An arginine stands out on the helices of this binding site, the only charged residue among their otherwise hydrophobic contributions. It belongs to a condensation domain-containing protein from a Gemmatimonadota bacterium, the target of a 70-residue minibinder. All structures here are models, and every statement about binding is a prediction drawn from the modeled interface, never a measurement.

Target: MIEVFHRWIQENRIPGTLIDVHDYTHVPDGPGVLLVAHEWHLRTDEAGGRIGLEYELKREGSGTLTERLREAIVGVFAAAAALQQDTASDNPVRFATREIAFRFTDRLAVPSTEAAFEEITPELENVLAGLYGEVSIEFERVGHTRGPLTVHMKVVGDGEWNLDELIRSA

Starting binder: MSEREREKERVIEAYRGMSREQKEAFLFISYLQSRYGPDEELERALRRLASEPLYRYAFSSPSVEIIAAQ

This is the structural model for those sequences.
Amino acid sequence: MIEVFHRWIQENRIPGTLIDVHDYTHVPDGPGVLLVAHEWHLRTDEAGGRIGLEYELKREGSGTLTERLREAIVGVFAAAAALQQDTASDNPVRFATREIAFRFTDRLAVPSTEAAFEEITPELENVLAGLYGEVSIEFERVGHTRGPLTVHMKVVGDGEWNLDELIRSA
Amino acid sequence: MSEREREKERVIEAYRGMSREQKEAFLFISYLQSRYGPDEELERALRRLASEPLYRYAFSSPSVEIIAAQ
């Protein structure tokens, strides 16, 4: 992953101002491999033996919560698509496009409460409908009760969505 | 050049001015705050490490995670 992220910086492989790579893979429950951009961070997650990617927008950006949610979703999809392409010929990775997780660390904007979970769900549905179309979506509040509000999304049914189609719909 | 572009350049220059060890600590404290929320000890550590432009760089929201299929 470190060499992949260094190559992405050299090639401007994904949108953004790409700056640096740091390796935390030796730290238990740590950041993984971190790609630093001005607008966001991207890091790996290998919990449970499957690779994950987490795209974190920096608080100092602009836009409404809806606009920032859309930007973060498209951002993680673009990174996932790039990684699928980089691994296609050698131990290919496929991301599960029907399940994603959202974390809201700015507790002043979105507190970690059941009420905030209920208020955010319609906004998430609106953003996701623009990407997946008219589908049934299940939301679950997950993670530690003392941690940031974390929401797991699952698209119900048998449809298949690839990352390139989801990015184009955004 | 717009004020927004000047601010971006100041933040990037401040980041690049840190040693590798300082960058590693800064990014790790940032991660802890994004994962577990801010606390007083982490805030104090961050203020010792980072100039004012970089302090704003330390906070992230929202985030989205996607995981590989089995």

The binder began with its helices resting on the target's sheet and loops. Its tail formed a strand that paired with target strands on both sides and pointed alternate side chains toward the helices bearing Arg68, Ala72 and Phe77. Each round applied one or more swaps to the working design, the best binder so far.

Round 1 tried Gln70→Arg, and predicted affinity held steady. At the binder's very tip, both side chains only grazed the target's Arg50, leaving little to gain or lose.

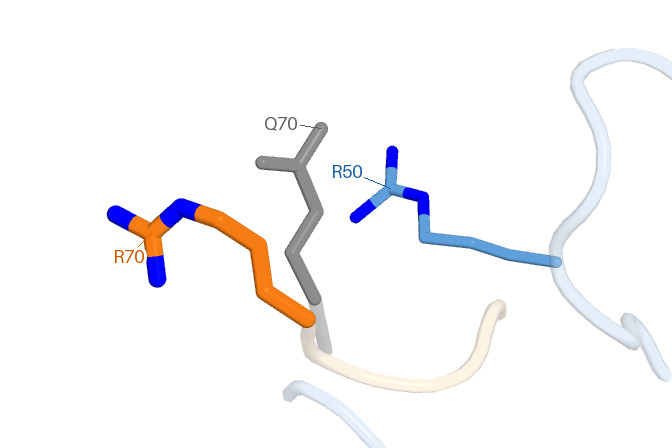
Gln70→Arg beside Arg50, with the old side chain gray, the new one orange and target residues blue. Dashes in these pictures mark polar contacts in a single prediction; the discussion ignores those that don't recur across predictions.

Val64→Thr, in round 2, was expected to enhance affinity. Valine on the binder's strand sat in a pocket formed by the target's Ala72, Ile73, Val76, Ile100 and Phe102. Threonine, similar in shape, kept that packing and the backbone pairing with Tyr55 while adding a hydrogen bond to Ala72's backbone. That bond probably made a hydroxyl worthwhile in such greasy surroundings. Thr64 joined the working design.

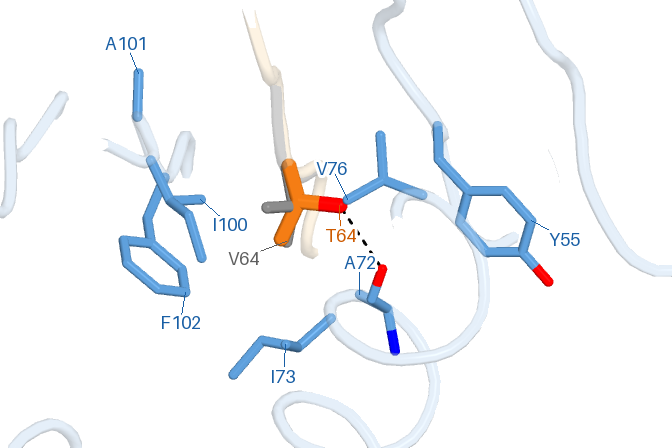
Val64→Thr among the target's Ala72, Ile73, Val76, Ile100 and Phe102.

With Tyr15→Glu/Ala69→Gly in round 3, predicted affinity fell sharply. Tyrosine on the binder's first helix had packed against the target's Ile19 and Asp20 and hydrogen-bonded to Asp20 and His22; glutamate traded all this for a salt bridge to Lys58. Near the tail's end, glycine gave up packing on the target's Ala96. Either loss could have mattered.

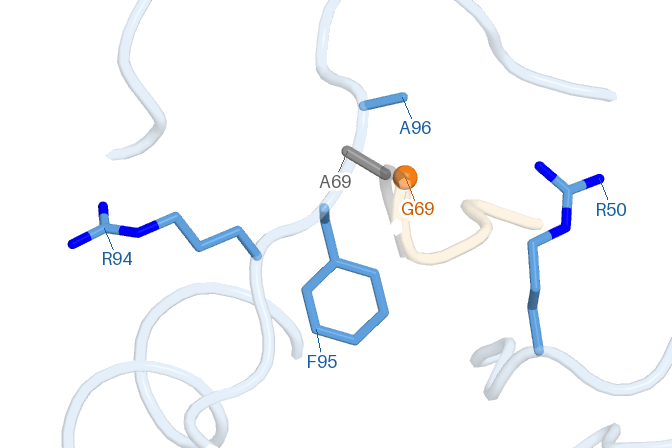
Ala69→Gly near the target's Arg94, Phe95 and Ala96.

Round 4's Tyr31→Arg was expected to be a much weaker binder. From the second helix, tyrosine had lain against the target's Gly30, Pro31 and Arg43 and hydrogen-bonded to Asp29's backbone. Arginine reached Glu54 and Glu56 with salt bridges, but lost that hydrogen bond and brought its charge close to Arg43, a possible source of repulsion.

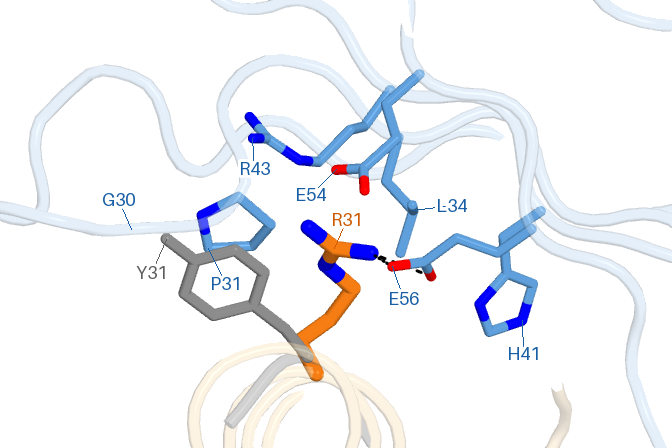
Tyr31→Arg near the target's Pro31, Arg43, Glu54 and Glu56.

Round 5 combined Glu24→Arg/Tyr57→Trp, and predicted affinity rose. Arginine on the second helix added packing on the target's Tyr24 and a hydrogen bond to Asp23's backbone. On the fourth helix, tryptophan's larger ring kept contact with the target's His38 and Lys58, reached Ile19 and Val36, and hydrogen-bonded to His38's backbone. Either could explain the gain, and both were carried forward.

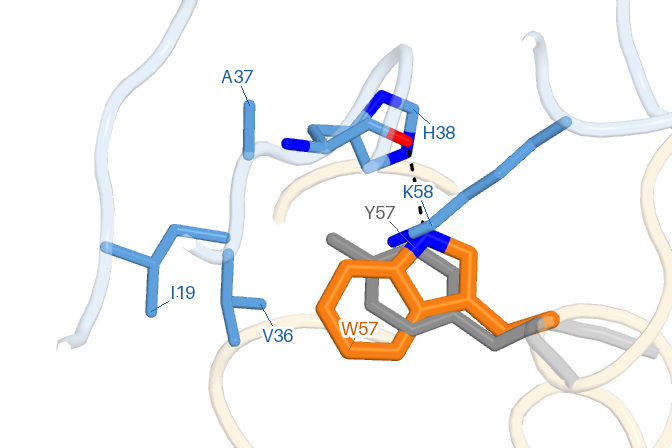
Tyr57→Trp against the target's Ile19, Val36, His38 and Lys58.

Lys8→Leu/Ser34→Met, in round 6, was far inferior by the score. The first-helix lysine had made a hydrogen bond to the target's Thr17 and a salt bridge to Glu39, neither possible for leucine. Methionine exchanged serine's hydrogen bond to the target's Glu56 for packing on Thr105. Hydrophobic contact seemed a poor substitute at one or both polar spots.

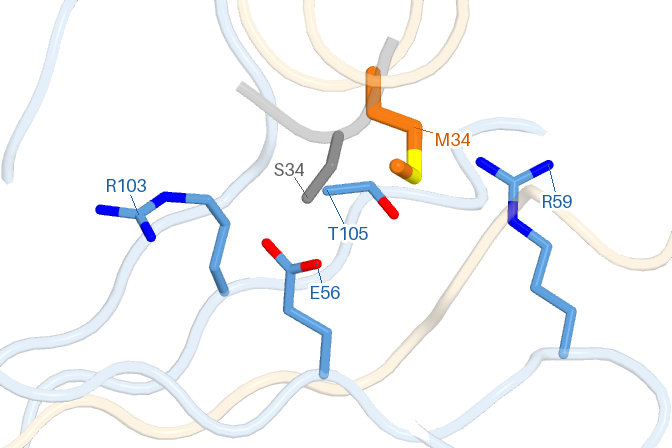
Ser34→Met near the target's Glu56 and Thr105.

Round 7 brought Lys8→Arg/Arg24→Glu/Trp57→Leu/Thr64→Val, which was expected to reduce affinity greatly. Although still positive, arginine at position 8 missed the target's Thr17 and Glu39. Leucine at 57 no longer packed on Ile19, Val36 or Lys58, and the two reversions removed the hydrogen bonds to the target's Asp23 and Ala72. No one swap could be blamed.

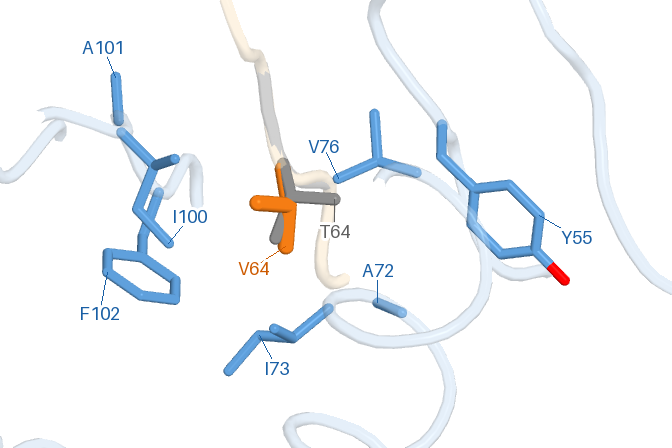
Thr64→Val among the target's Ala72, Ile73, Val76 and Phe102.

Arg56→Leu left predicted affinity essentially unchanged in round 8. The fourth-helix arginine had formed a salt bridge with the target's Glu60, whereas leucine found no lasting partner. The bridge may have been worth little, or new contacts from the binder's Arg20 to the target's Asp20 and His22 may have compensated.

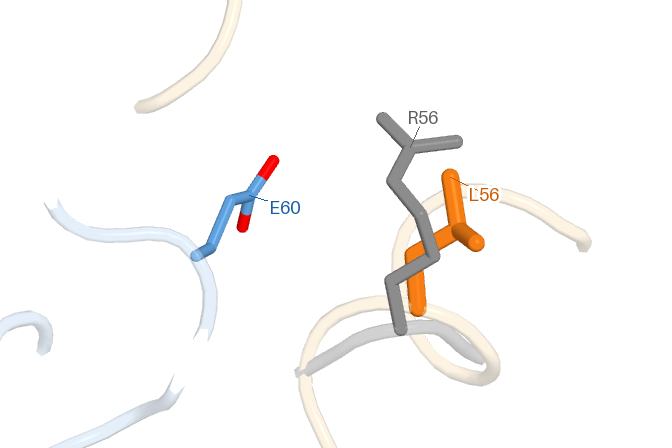
Arg56→Leu beside the target's Glu60.

Round 9 applied Tyr31→Arg to the updated working design, and the two were level by the score. Arginine again lost tyrosine's bonding to the target's loop backbone, but now hydrogen-bonded to His41 and paired with Glu56 without crowding Arg43. That placement may explain why the same swap fared so differently in round 4.

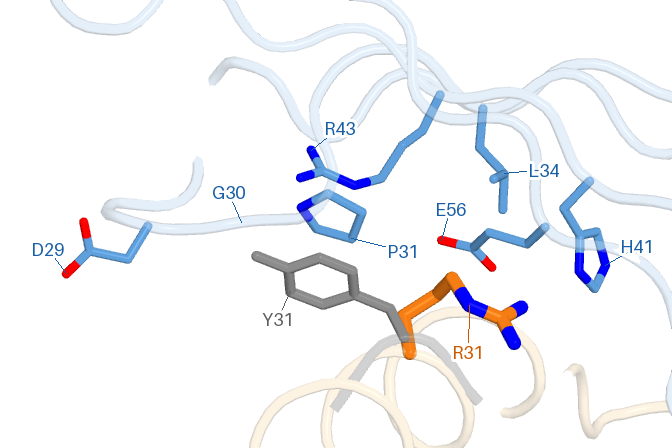
Tyr31→Arg near the target's Pro31, His41, Arg43 and Glu56.

Predicted affinity fell in round 10, with Arg24→Ile/Ser60→Glu/Thr64→Tyr/Glu65→Asn. The binder's pose shifted: Tyr64 lay against the target's Arg68, outside threonine's pocket, and Asn65 lost the backbone pairing with Ala101. Glu60 made no stable contact, and Ile24 lacked the bond to the target's Asp23. Tyrosine may have been too bulky for the pocket, though it was not tested alone.

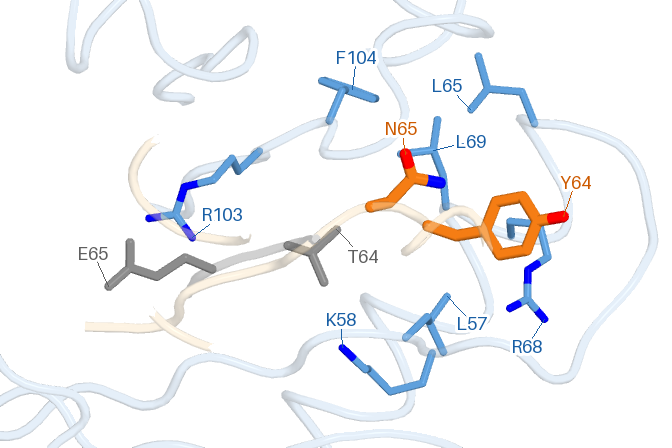
Thr64→Tyr/Glu65→Asn near the target's Leu57, Arg68 and Arg103, with the old binder laid onto the new pose.

Round 11's Ile12→Tyr/Pro62→Asp was expected to be a far weaker binder. At the start of the strand, proline had nestled against the target's Leu57, Arg68, Leu69 and Phe104. Aspartate gained a salt bridge to Arg68 but packed only on Phe104, plausibly a bad bargain in a largely hydrophobic niche. Meanwhile, the first-helix tyrosine kept the target's Ile19 but lost His38.

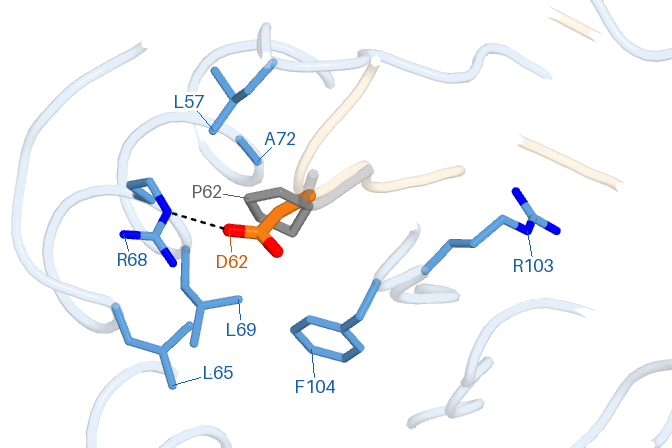
Pro62→Asp near the target's Leu57, Arg68, Leu69 and Phe104.

Tyr31→Lys/Arg56→His made no real difference to predicted affinity in round 12. Much like arginine in round 9, lysine bonded to the target's His41 and Glu56 and stayed clear of Arg43, though it approached the positive Lys58. Histidine still touched the target's Glu60, without a salt bridge.

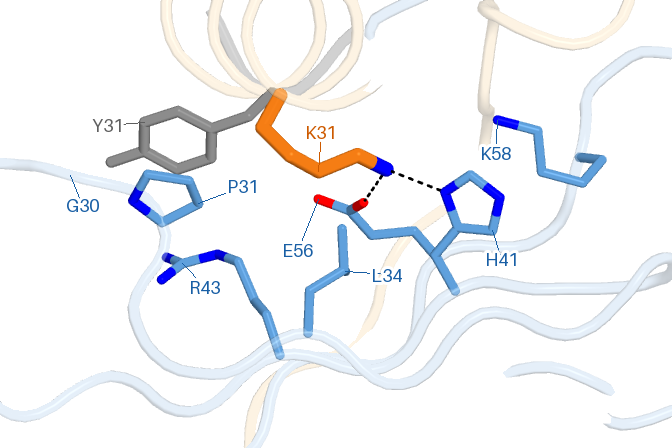
Tyr31→Lys near the target's His41, Glu56 and Lys58.

In round 13, Tyr15→Leu/Leu27→Phe/Arg35→Ile/Phe59→Leu tied with the working design by the score. Leu15 kept only the target's Ile19, while Phe27 added His41 to the patch of His22, Leu34 and Val36. Ile35 shed both a salt bridge to Glu54 and unfavorable closeness to Arg43 and Arg103. Leu59 preserved the contacts with the target's Arg59. Gains and losses may have canceled.

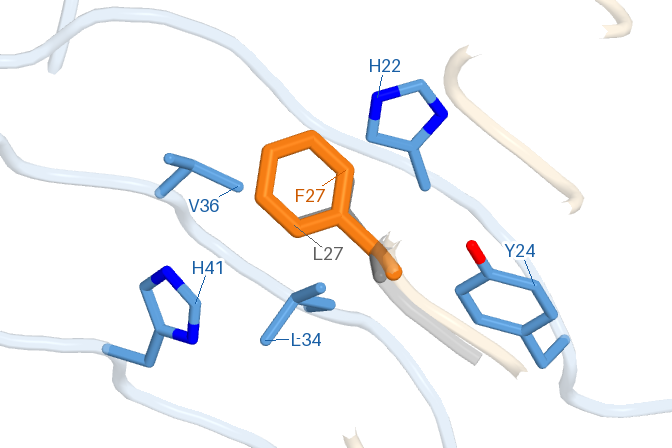
Leu27→Phe against the target's His22, Leu34, Val36 and His41.

Tyr31→Phe/Ser61→Asp/Pro62→Leu/Thr64→Val was expected to reduce affinity in round 14. Asp61 formed a salt bridge with the target's Arg68 but lost Asp106, and Leu62 remained in proline's hydrophobic niche. Phe31 and Val64 kept their packing, yet each lacked a hydroxyl that had bonded to target backbone, at Asp29 and Gly30 or at Ala72. Those missing bonds may have contributed.

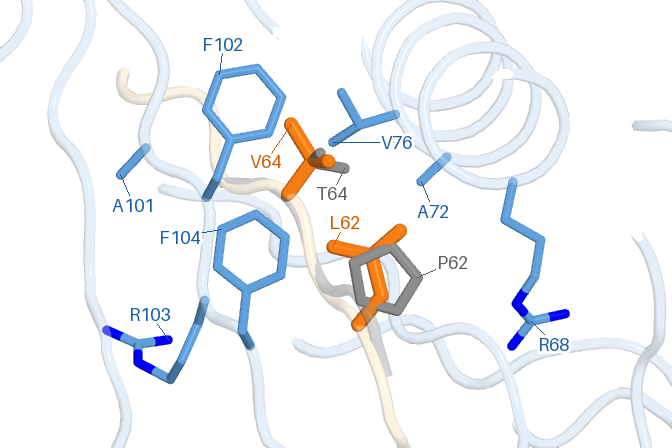
Thr64→Val/Pro62→Leu near the target's Arg68, Ala72, Val76 and Phe104.

Round 15 made the single swap Tyr15→Phe, and predicted affinity fell. The ring still packed on the target's Ile19, but its contact with Asp20 and the hydrogen bonds to Asp20 and His22 disappeared. The hydroxyl thus appeared useful, although leucine had lacked it without net cost amid round 13's other swaps.

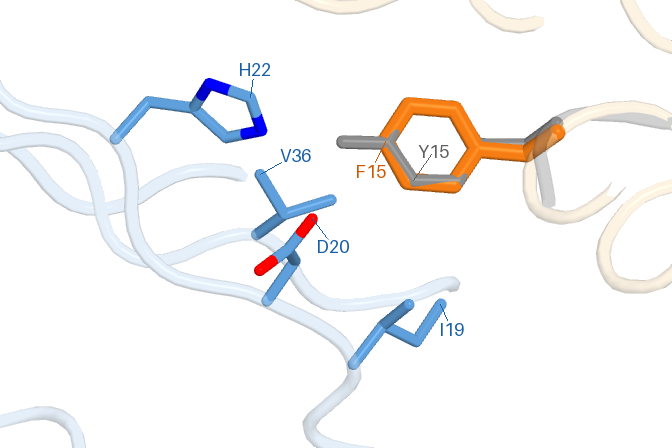
Tyr15→Phe beside the target's Ile19, Asp20 and His22.

Round 16's Trp57→Tyr/Pro62→Glu/Ser63→Val/Glu65→Ile was expected to be a stronger binder. The strand slid by one residue along the target. Glu62 now sat where Ser61 had been, forming a salt bridge with the target's Arg68. Val63 took over proline's niche by Leu69 and Phe104, and Ile65 filled the Ala72 pocket, leaving Thr64 to face Glu54 and Glu56.

This arrangement probably suited the target because it put hydrophobic side chains in both pockets and removed Glu65 from beside the acidic Asp45 and Glu54. The restored Tyr57 also hydrogen-bonded to the target's His41 and the backbones of Ala37 and His38. No swap could take sole credit, and all four entered the working design.

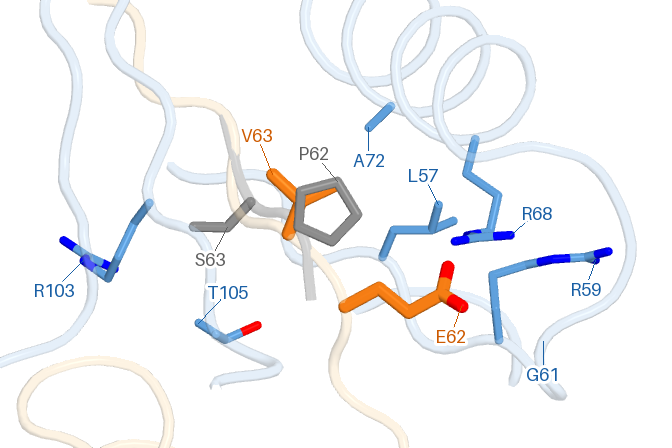
Pro62→Glu/Ser63→Val near the target's Leu57, Arg59, Arg68 and Thr105.

Tyr57→Trp/Gln70→Arg, in round 17, was inferior by the score. Tryptophan reached the target's Val36 but lost tyrosine's bonds to Ala37 and His41, and this time missed Ile19. Arg70 kept glutamine's contacts with Arg94 and Ala96, making position 57 the likelier cause. The better ring there apparently depended on the rest of the binder.

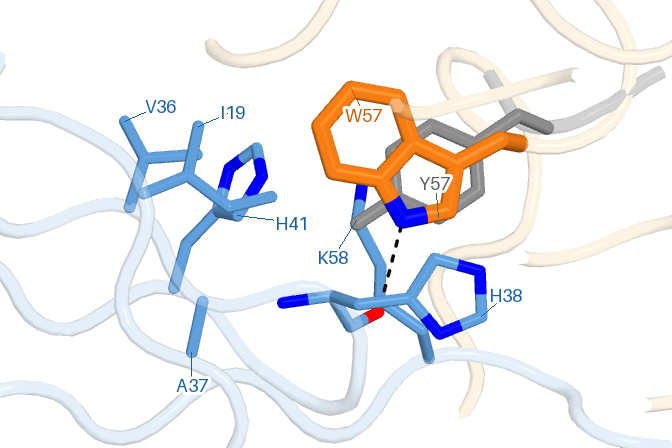
Tyr57→Trp near the target's Val36, Ala37, His38 and His41.

With Gln70→Phe in round 18, predicted affinity stayed about the same. The terminal residue retained its backbone pairing with the target's Arg94 and spread its packing from Ala96 to Arg94 and Phe95. The extra contact brought no evident benefit.

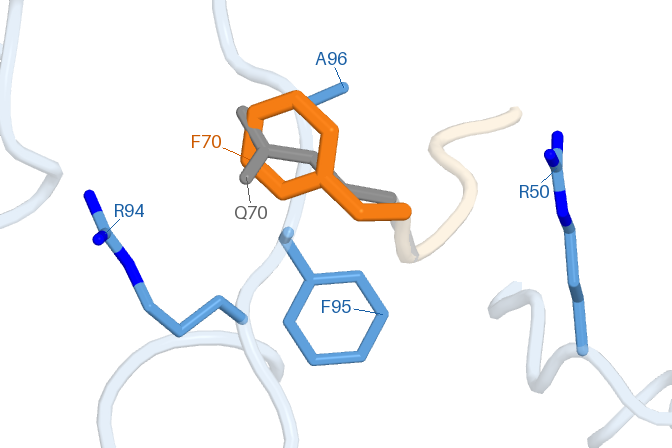
Gln70→Phe against the target's Arg94, Phe95 and Ala96.

Round 19 tried Ser34→Glu/Ala68→Ser, which was expected to leave affinity much as it was. Serine at 34 had by now been only brushing the target. Glutamate formed salt bridges with Arg43 and Arg103 but also approached Glu54 and Glu56, so attraction and repulsion may have balanced. Ser68 simply kept the backbone pairing with the target's Ala96.

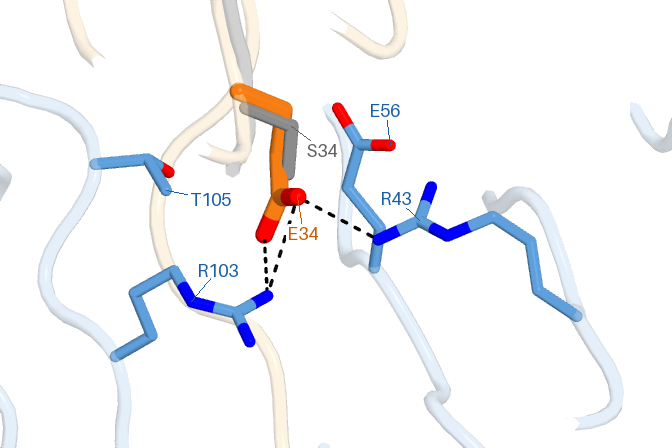
Ser34→Glu among the target's Arg43, Glu56, Arg103 and Thr105.

The best design overall came from round 16 and was expected to be a far stronger binder than the start, with a confidently modeled interface. It carried Glu24→Arg/Pro62→Glu/Ser63→Val/Val64→Thr/Glu65→Ile, while position 57 had returned to tyrosine.

Final binder: MSEREREKERVIEAYRGMSREQKRAFLFISYLQSRYGPDEELERALRRLASEPLYRYAFSSEVTIIIAAQ

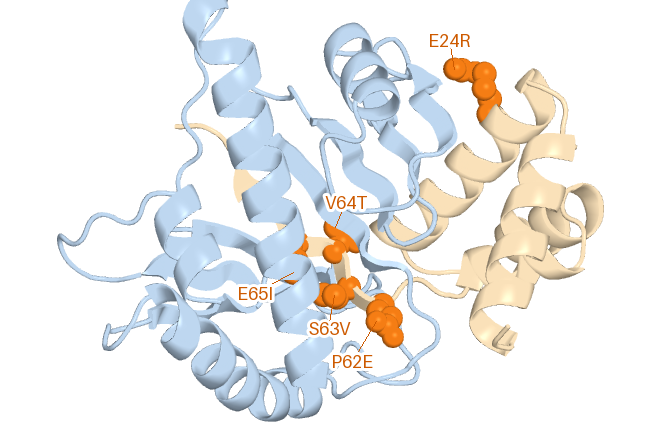
The whole final complex, with the target pale blue, the binder pale orange and side chains that differ from the start as orange spheres.

For this target, the predictions favor a paired strand whose side chains match the pockets they actually land in. In the final alignment, that means an acid at binder position 62 for the target's Arg68, a compact hydrophobe at 63 by Leu69 and Phe104, and branched residues at 65 and 67 for the pockets around Val76 and Phe77.

On the binder's helices, the predictions favor Lys8 for the target's Thr17 and Glu39, Tyr15 for Asp20 and His22, Arg24 for Asp23 and Tyr24, a hydrophobe at 27 for Leu34 and Val36, and an aromatic at 57 beside His38, ultimately tyrosine. Tyr31 suits the target's Pro31 loop, while positions 56 and 70 look tolerant. The models caution against an acid in the Leu69 niche, a bulky ring aimed at the Ala72 pocket, and giving up packing or hydrogen bonds for salt bridges, especially where the target's Arg43, Glu54 and Glu56 mix both charges.